# Nanobody design against the PpiC domain of SurA

The target was the PpiC domain of the chaperone SurA from Ralstonia nicotianae.

Target sequence: VQEYNVAQILVPVAEDASAEQKAAARGKAESLLKQVQGGADFAKLARDSSGAPEAAQGGELGLRPIGRLPAQFANAVVDLKPGQVVDQVIESPAGFHVLKLVD

Starting nanobody (VHH), numbered sequentially along the chain: QVQLQESGGGLVQPGGSLRLSCAASGSISRINLMGWYRQPPGKQREWVATIFRDGSIFYADSVKGRFAISRDNAKNTVYLQMNDLKPEDTAVYYCNALTYRTDSWGQGTQVTVSS

Backbone model:
Amino acid sequence: VQEYNVAQILVPVAEDASAEQKAAARGKAESLLKQVQGGADFAKLARDSSGAPEAAQGGELGLRPIGRLPAQFANAVVDLKPGQVVDQVIESPAGFHVLKLVD
Amino acid sequence: QVQLQESGGGLVQPGGSLRLSCAASGSISRINLMGWYRQPPGKQREWVATIFRDGSIFYADSVKGRFAISRDNAKNTVYLQMNDLKPEDTAVYYCNALTYRTDSWGQGTQVTVSS
Repeated sequence: VQEYNVAQILVPVAEDASAEQKAAARGKAESLLKQVQGGADFAKLARDSSGAPEAAQGGELGLRPIGRLPAQFANAVVDLKPGQVVDQVIESPAGFHVLKLVD
Repeated sequence: QVQLQESGGGLVQPGGSLRLSCAASGSISRINLMGWYRQPPGKQREWVATIFRDGSIFYADSVKGRFAISRDNAKNTVYLQMNDLKPEDTAVYYCNALTYRTDSWGQGTQVTVSS
């Protein structure tokens, strides 16, 4: 069974936030995505900026089979190679995510 | 749990200024962002400003240039400096904190802008 180590940076926003508030959070996530695409250290950005529990671990979720990933993450990373960043911000009920396939 | 205590509201003339404070206590190491909302009379609560753990700051368009959010990490306190106040800024102002899974809210402080 193939395993994936996905890392995330979460910009949190309440699910019931207004459209204006969500637009601000999406913009912050898009800025972080551009930084990573420009060569910024993903793990450092996750430690500094991510609102997810694994922020201290550089955003890494750890190796797991694709069926153990949230479906949105699995769908976004399945065709990536190790080291690649998903090229768009992913929205979930918890907020906006920048995702990377680490292994 | 995070507990939030607002202060600094009051009555002010148009064009005046007020500074709101929100002191956070409890499980404060898990706070990802803090912010301010307001509820004008007879209207739904609306977002005003947010400051993220990393220091990023965002404002609703209606207050940009007039309001400034700031944070004192040593005191676990967030401030909202409100300048050039207008009657439409009249509202109960609420402090909010978001951890990964939980919103926490203060009880609110009244701001009234009237001649």

None of these binders was made or assayed, and all structures and binding effects are computed predictions.

Round 1. The substitution L98T, in the binder's CDR3, was expected to reduce affinity sharply relative to the starting design. Leucine had rested against target P12 and V13, whereas the threonine variant could not be placed reliably on the target. A shorter, more polar side chain may have covered this nonpolar patch less well. The starting design remained the reference.

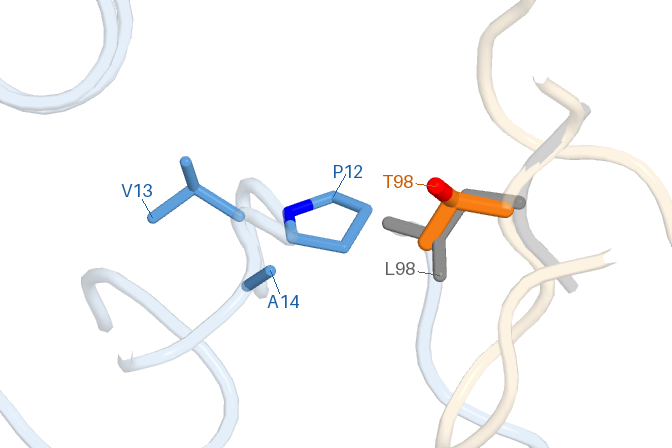
L98T near target P12, V13 and A14, with the old side chain in gray, the new one in orange and target residues in blue. Only one of the repeated predictions is pictured each time, with dashes for its possible hydrogen bonds; the description keeps to bonds found in a majority of the models.

Round 2. F52Y, in CDR2, was expected to enhance affinity greatly. Tyrosine kept the phenylalanine's packing against target V11, P12 and K28, and its hydroxyl added a hydrogen bond to the backbone of P12. Next door, binder R53 gained a hydrogen bond to the backbone of target D48. The benefit probably came from adding a directional anchor without giving up the ring's fit. This variant became the reference.

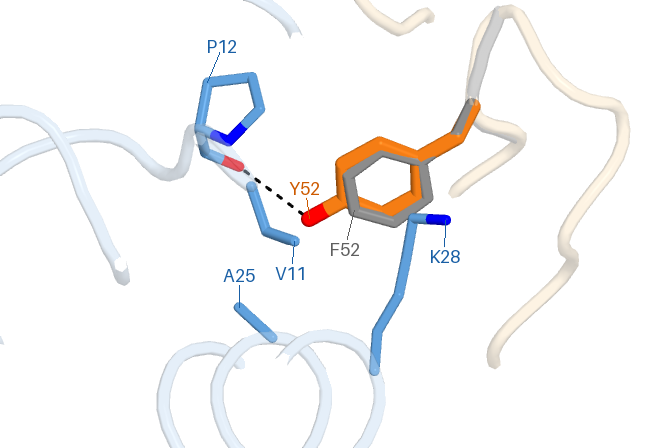
F52Y among target V11, P12, A25 and K28.

Round 3. Together, D54H in CDR2 and Y100F in CDR3 were expected to reduce affinity severely, and no dependable bound structure emerged. Binder D54 had formed a salt bridge with target K28 and both touched and hydrogen-bonded to S49, while binder Y100 had lain against target L10, A52 and P53. Losing the negative charge beside K28 was a plausible cause, but the substitutions were not separated. Neither was kept.

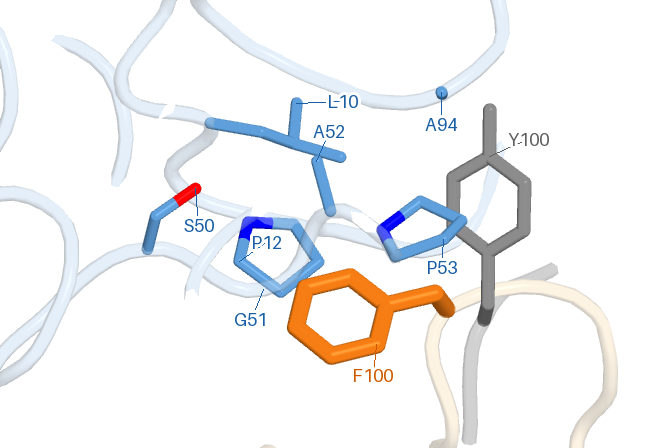
Y100F near target L10, A52 and P53, with the variant overlaid on the reference pose.

Round 4. Y100V was expected to leave affinity about the same. Valine gave up the ring's packing on target L10, A52 and P53 and only grazed G51, and binder R53 lost its hydrogen bond to the backbone of target D48. These contacts apparently contributed less than the structure suggested. With nothing gained, the reference kept Y100.

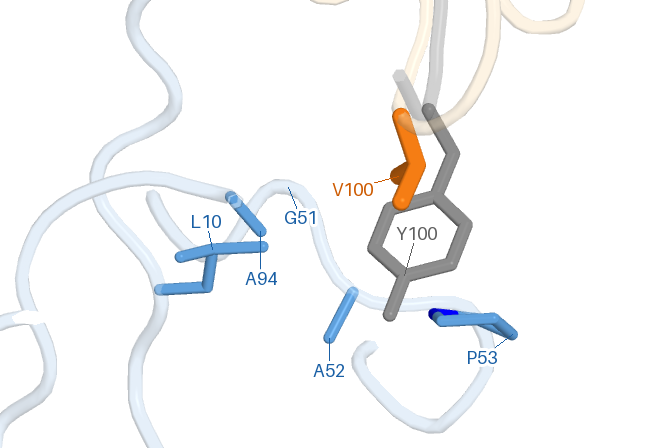
Y100V beside target L10, G51, A52 and P53.

Round 5. Combining N32Q in CDR1 with D54N in CDR2 was expected to cause a large reduction in affinity. Binder N32 had packed against target P12 and G51 and hydrogen-bonded to the G51 backbone; the variant's binding position was uncertain. The longer glutamine may have misplaced that amide, and asparagine at binder position 54, though shaped like aspartate, could not form the salt bridge with target K28. Either could have been responsible, and both were dropped.

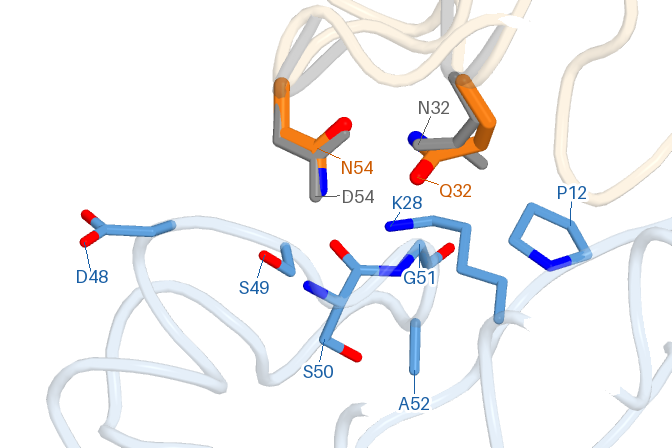
N32Q and D54N near target P12, K28, S49 and G51, superimposed on the reference pose.

Round 6. Little change in affinity was expected from Y100H. The smaller ring still met target P53 but no longer packed on L10 or A52. Binder R53 again lost its bond to the target D48 backbone, and binder R101 lost contact with target A94. As with valine, the full footprint of the tyrosine seemed dispensable. The reference was unchanged.

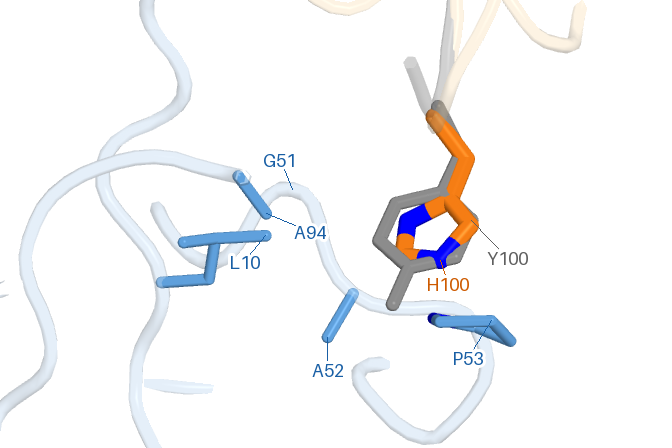
Y100H beside target L10, A52, P53 and A94.

Round 7. R53N, in CDR2, was expected to reduce affinity markedly. Arginine had hydrogen-bonded to the backbone of target D48 and S50, whereas asparagine made no lasting contact with the target. Although an amide can donate hydrogen bonds, this one was probably too short to reach the carbonyls available to arginine's long side chain. R53 was retained.

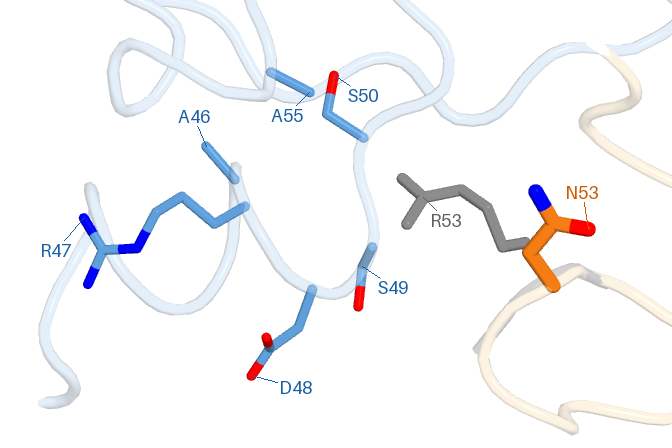
R53N facing target R47, D48, S49 and S50.

Round 8. A steep reduction in affinity was also expected for R53L, for which no convincing complex was obtained. Leucine had no side-chain donor to replace arginine's bonds to the backbone of target D48 and S50. Taken with the asparagine result, this suggested that the position needed both reach and hydrogen-bond donors. The reference again kept arginine.

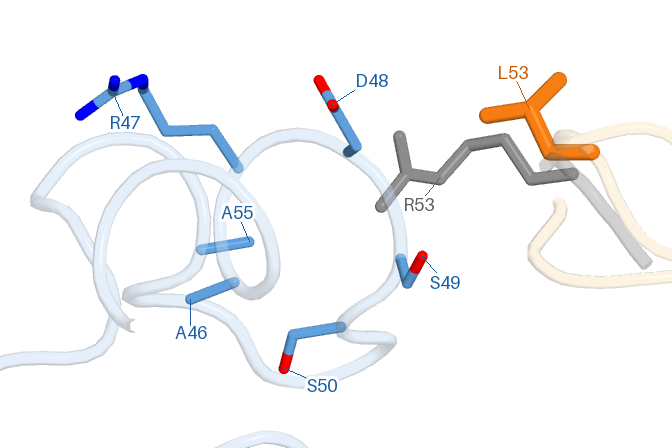
R53L near target D48, S49 and S50, with the variant placed in the reference pose.

Round 9. S56E in CDR2, paired with L98N in CDR3, was expected to enhance affinity. Serine had touched and hydrogen-bonded to target K28; glutamate kept the packing and formed a salt bridge, joining binder D54 at that lysine. Meanwhile, asparagine only brushed target P12, where leucine had packed on P12 and V13, and binder R101 lost contact with target A94. The salt bridge was the likelier source of the gain, but neither substitution was tried alone. Since asparagine was accepted here, lost nonpolar packing may not fully explain the earlier threonine result. Both substitutions entered the new reference.

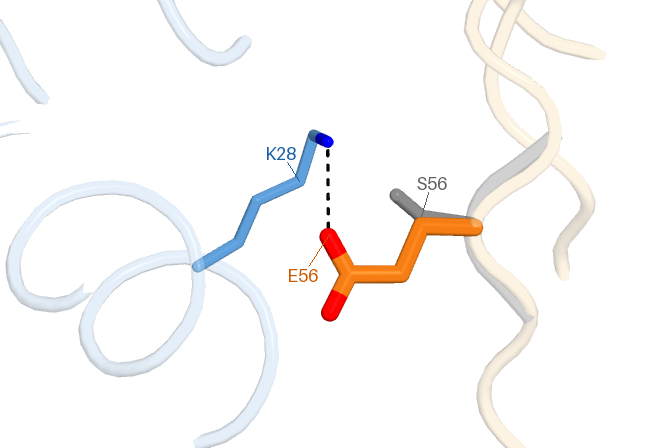
S56E beside target K28.

Round 10. R30S in CDR1 with N98K in CDR3 was expected to reduce affinity substantially. Neither arginine nor serine at binder position 30 held a steady target contact. Lysine packed on target P12, V13 and A14, a broader footprint than asparagine's light touch on P12. Binder D103 gained a hydrogen bond to the backbone of target E15, but also came close to that residue's negative charge. Repulsion or the cost of partly burying lysine may have outweighed the added contacts, although an indirect effect of R30S could not be excluded. The pair was discarded.

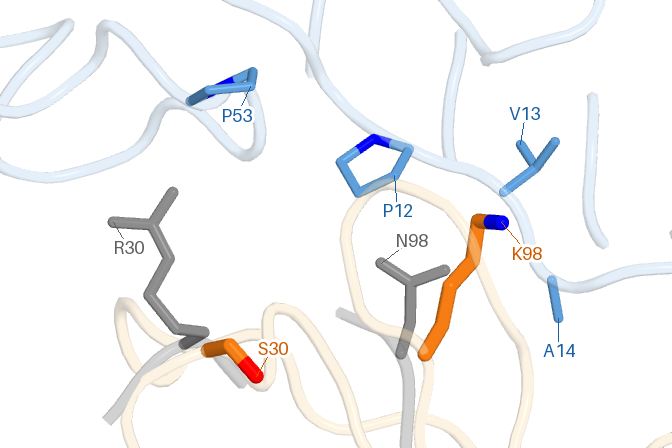
The N98K and R30S variant, with target P12, V13, A14 and P53.

Round 11. With L33R in CDR1 and F58Y in CDR2, affinity was expected to be greatly reduced, and the binder had no well-defined placement. Binder L33 had packed on target P12, and binder F58 on the target helix at A24 and K28. Arginine brought bulk and charge to a nonpolar contact, while tyrosine added a hydroxyl that may have lacked room or a partner. Their effects could not be told apart, and neither was carried forward.

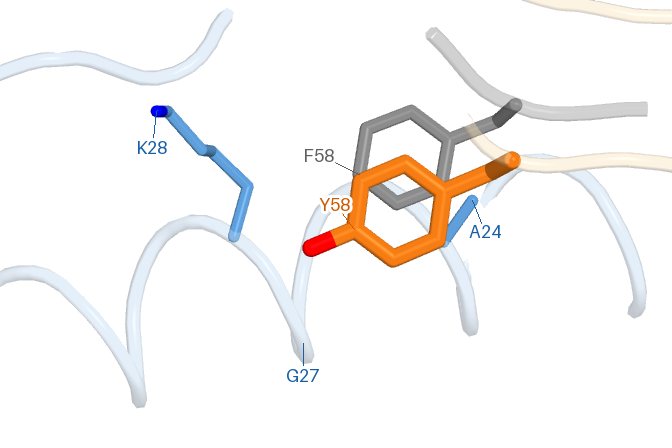
F58Y against target A24, G27 and K28.

Round 12. Y100N was expected to reduce affinity heavily, leaving no trustworthy bound arrangement. A small polar amide may have suited the nonpolar surface of target L10, A52 and P53 less well than tyrosine, valine or histidine. Lost packing alone did not explain the result, however, because valine had given up the same contacts without a clear cost. Y100 stayed.

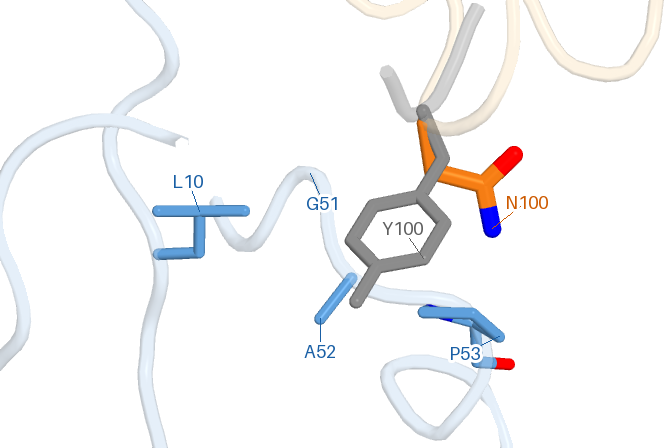
Y100N near target L10, G51, A52 and P53, overlaid on the reference pose.

Round 13. The pair E56T and Y100R was expected to bring a major reduction in affinity, and its position on the target was unresolved. Threonine removed the charge that binder E56 had paired with target K28. Arginine put a long, charged side chain where binder Y100 had covered target L10, A52 and P53. Both were plausible liabilities, and neither could be singled out. The reference stood.

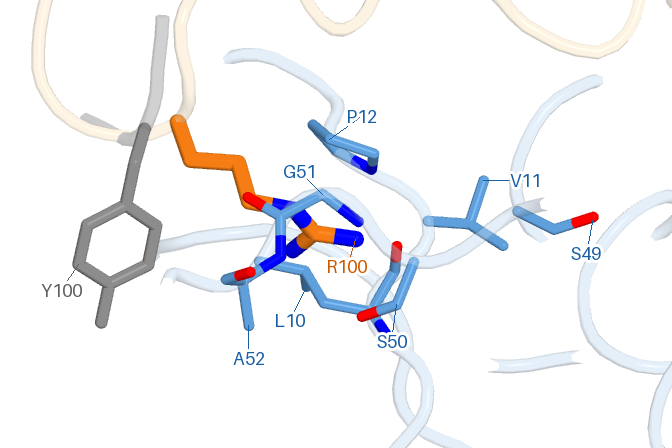
Y100R near target L10, P12, G51 and A52, with the variant set into the reference pose.

Round 14. Reverting the CDR2 tyrosine with Y52F was expected to reduce affinity strongly, and the complex could no longer be modelled with confidence. Phenylalanine retained the ring that had packed on target V11, P12 and K28, but lacked the hydroxyl that bonded to the P12 backbone. This mirrored round 2 and supported that hydrogen bond as an important anchor. Y52 was kept.

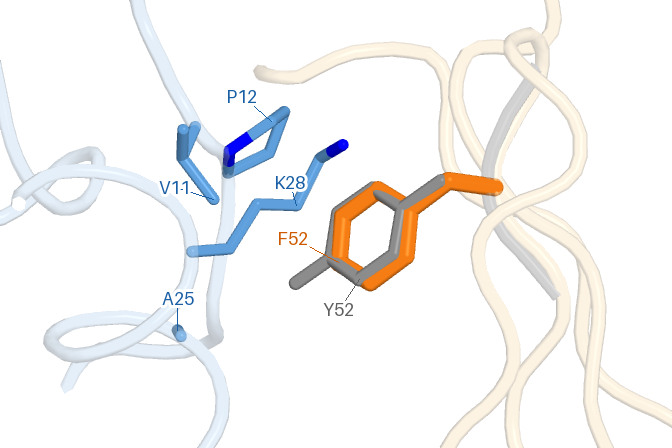
Y52F among target V11, P12, A25 and K28, superimposed on the reference pose.

Round 15. Y52F together with T102D in CDR3 was likewise expected to reduce affinity by a wide margin, with no reliable binding mode. Binder T102 had made no steady target contact, while the reversion again removed the hydroxyl bonded to the target P12 backbone. Because Y52F alone had produced a large predicted loss, this showed only that the aspartate did not rescue it. Neither substitution was adopted.

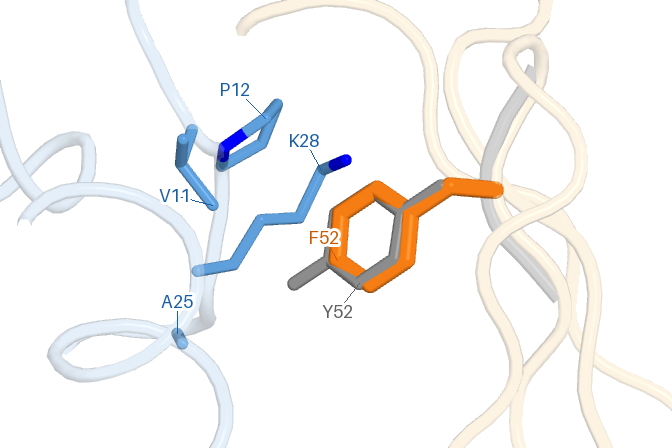
Y52F from the double variant near target V11, P12, A25 and K28, shown in the reference pose.

Round 16. F58W, in CDR2, was expected to reduce affinity considerably. Phenylalanine had lain against the target helix at A24 and K28, but the tryptophan variant found no settled position. The larger indole may have crowded the helix or disturbed the lysine that binder Y52, D54 and E56 also engaged. F58 remained.

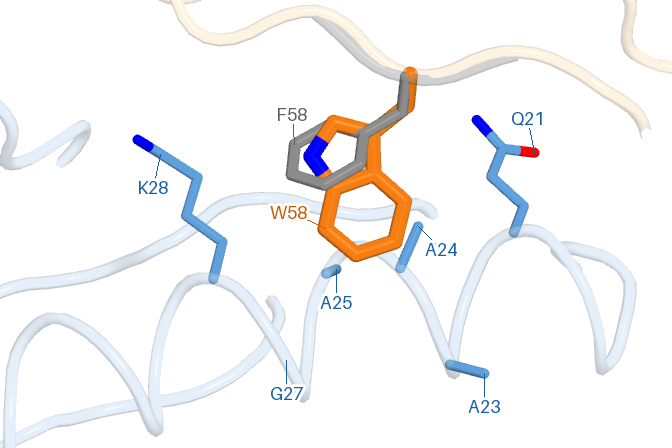
F58W near target Q21, A24, G27 and K28, overlaid on the reference pose.

Round 17. For F58V, too, affinity was expected to be much reduced, and the bound structure was uncertain. Valine was still nonpolar, but probably too short to cover target A24 and the aliphatic stem of K28. Alongside the tryptophan result, this suggested a site sensitive to size and shape. The reference was left as it was.

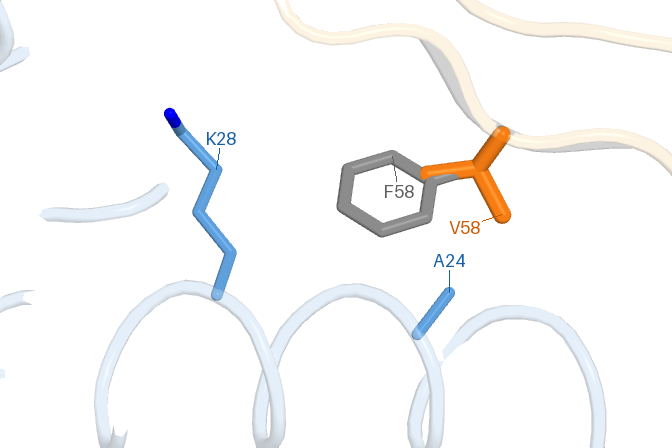
F58V near target A24 and K28, with the variant placed in the reference pose.

The best design overall came from round 9 and carried F52Y, S56E and L98N. Its interface was modelled with confidence, and the substitutions together were expected to enhance affinity greatly over the starting nanobody.

Final sequence: QVQLQESGGGLVQPGGSLRLSCAASGSISRINLMGWYRQPPGKQREWVATIYRDGEIFYADSVKGRFAISRDNAKNTVYLQMNDLKPEDTAVYYCNANTYRTDSWGQGTQVTVSS

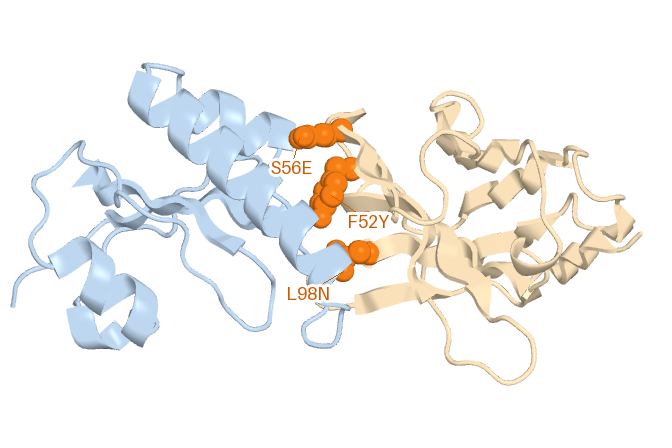
The final complex, with the target in pale blue, the binder in pale orange and the side chains that differ from the start as orange spheres.

The predictions favored a binder whose CDR2 gripped target P12, K28 and the backbone from R47 to S50. Binder position 52 called for tyrosine, with its ring on target V11, P12 and K28 and its hydroxyl bonded to the P12 backbone. Position 53 called for a long donor, arginine, which in the final model reached the backbone of target R47, D48 and S50. Position 58 suited phenylalanine, over both a larger ring and a smaller branched chain. Acidic residues at binder positions 54 and 56 complemented target K28, although they were only ever changed alongside other residues.

Around this core, binder N32 and L33 covered target P12, with N32 also bonding to the G51 backbone. Framework residues Y37, W47 and D61 met the target helix at E20 and Q21, where the like charges of binder D61 and target E20 remained close. None of these positions was tested on its own.

In CDR3, contacts were a poorer guide. The predictions accepted tyrosine, histidine or valine at binder position 100 but disfavored asparagine. At position 98, they disfavored threonine and accepted asparagine in the company of E56. Above all, they argued against removing the Y52 hydroxyl, replacing R53 with a shorter side chain or resizing F58. More tentatively, they argued against neutralizing the acids around target K28 or placing positive charge on the nonpolar surface around target L10 and P12.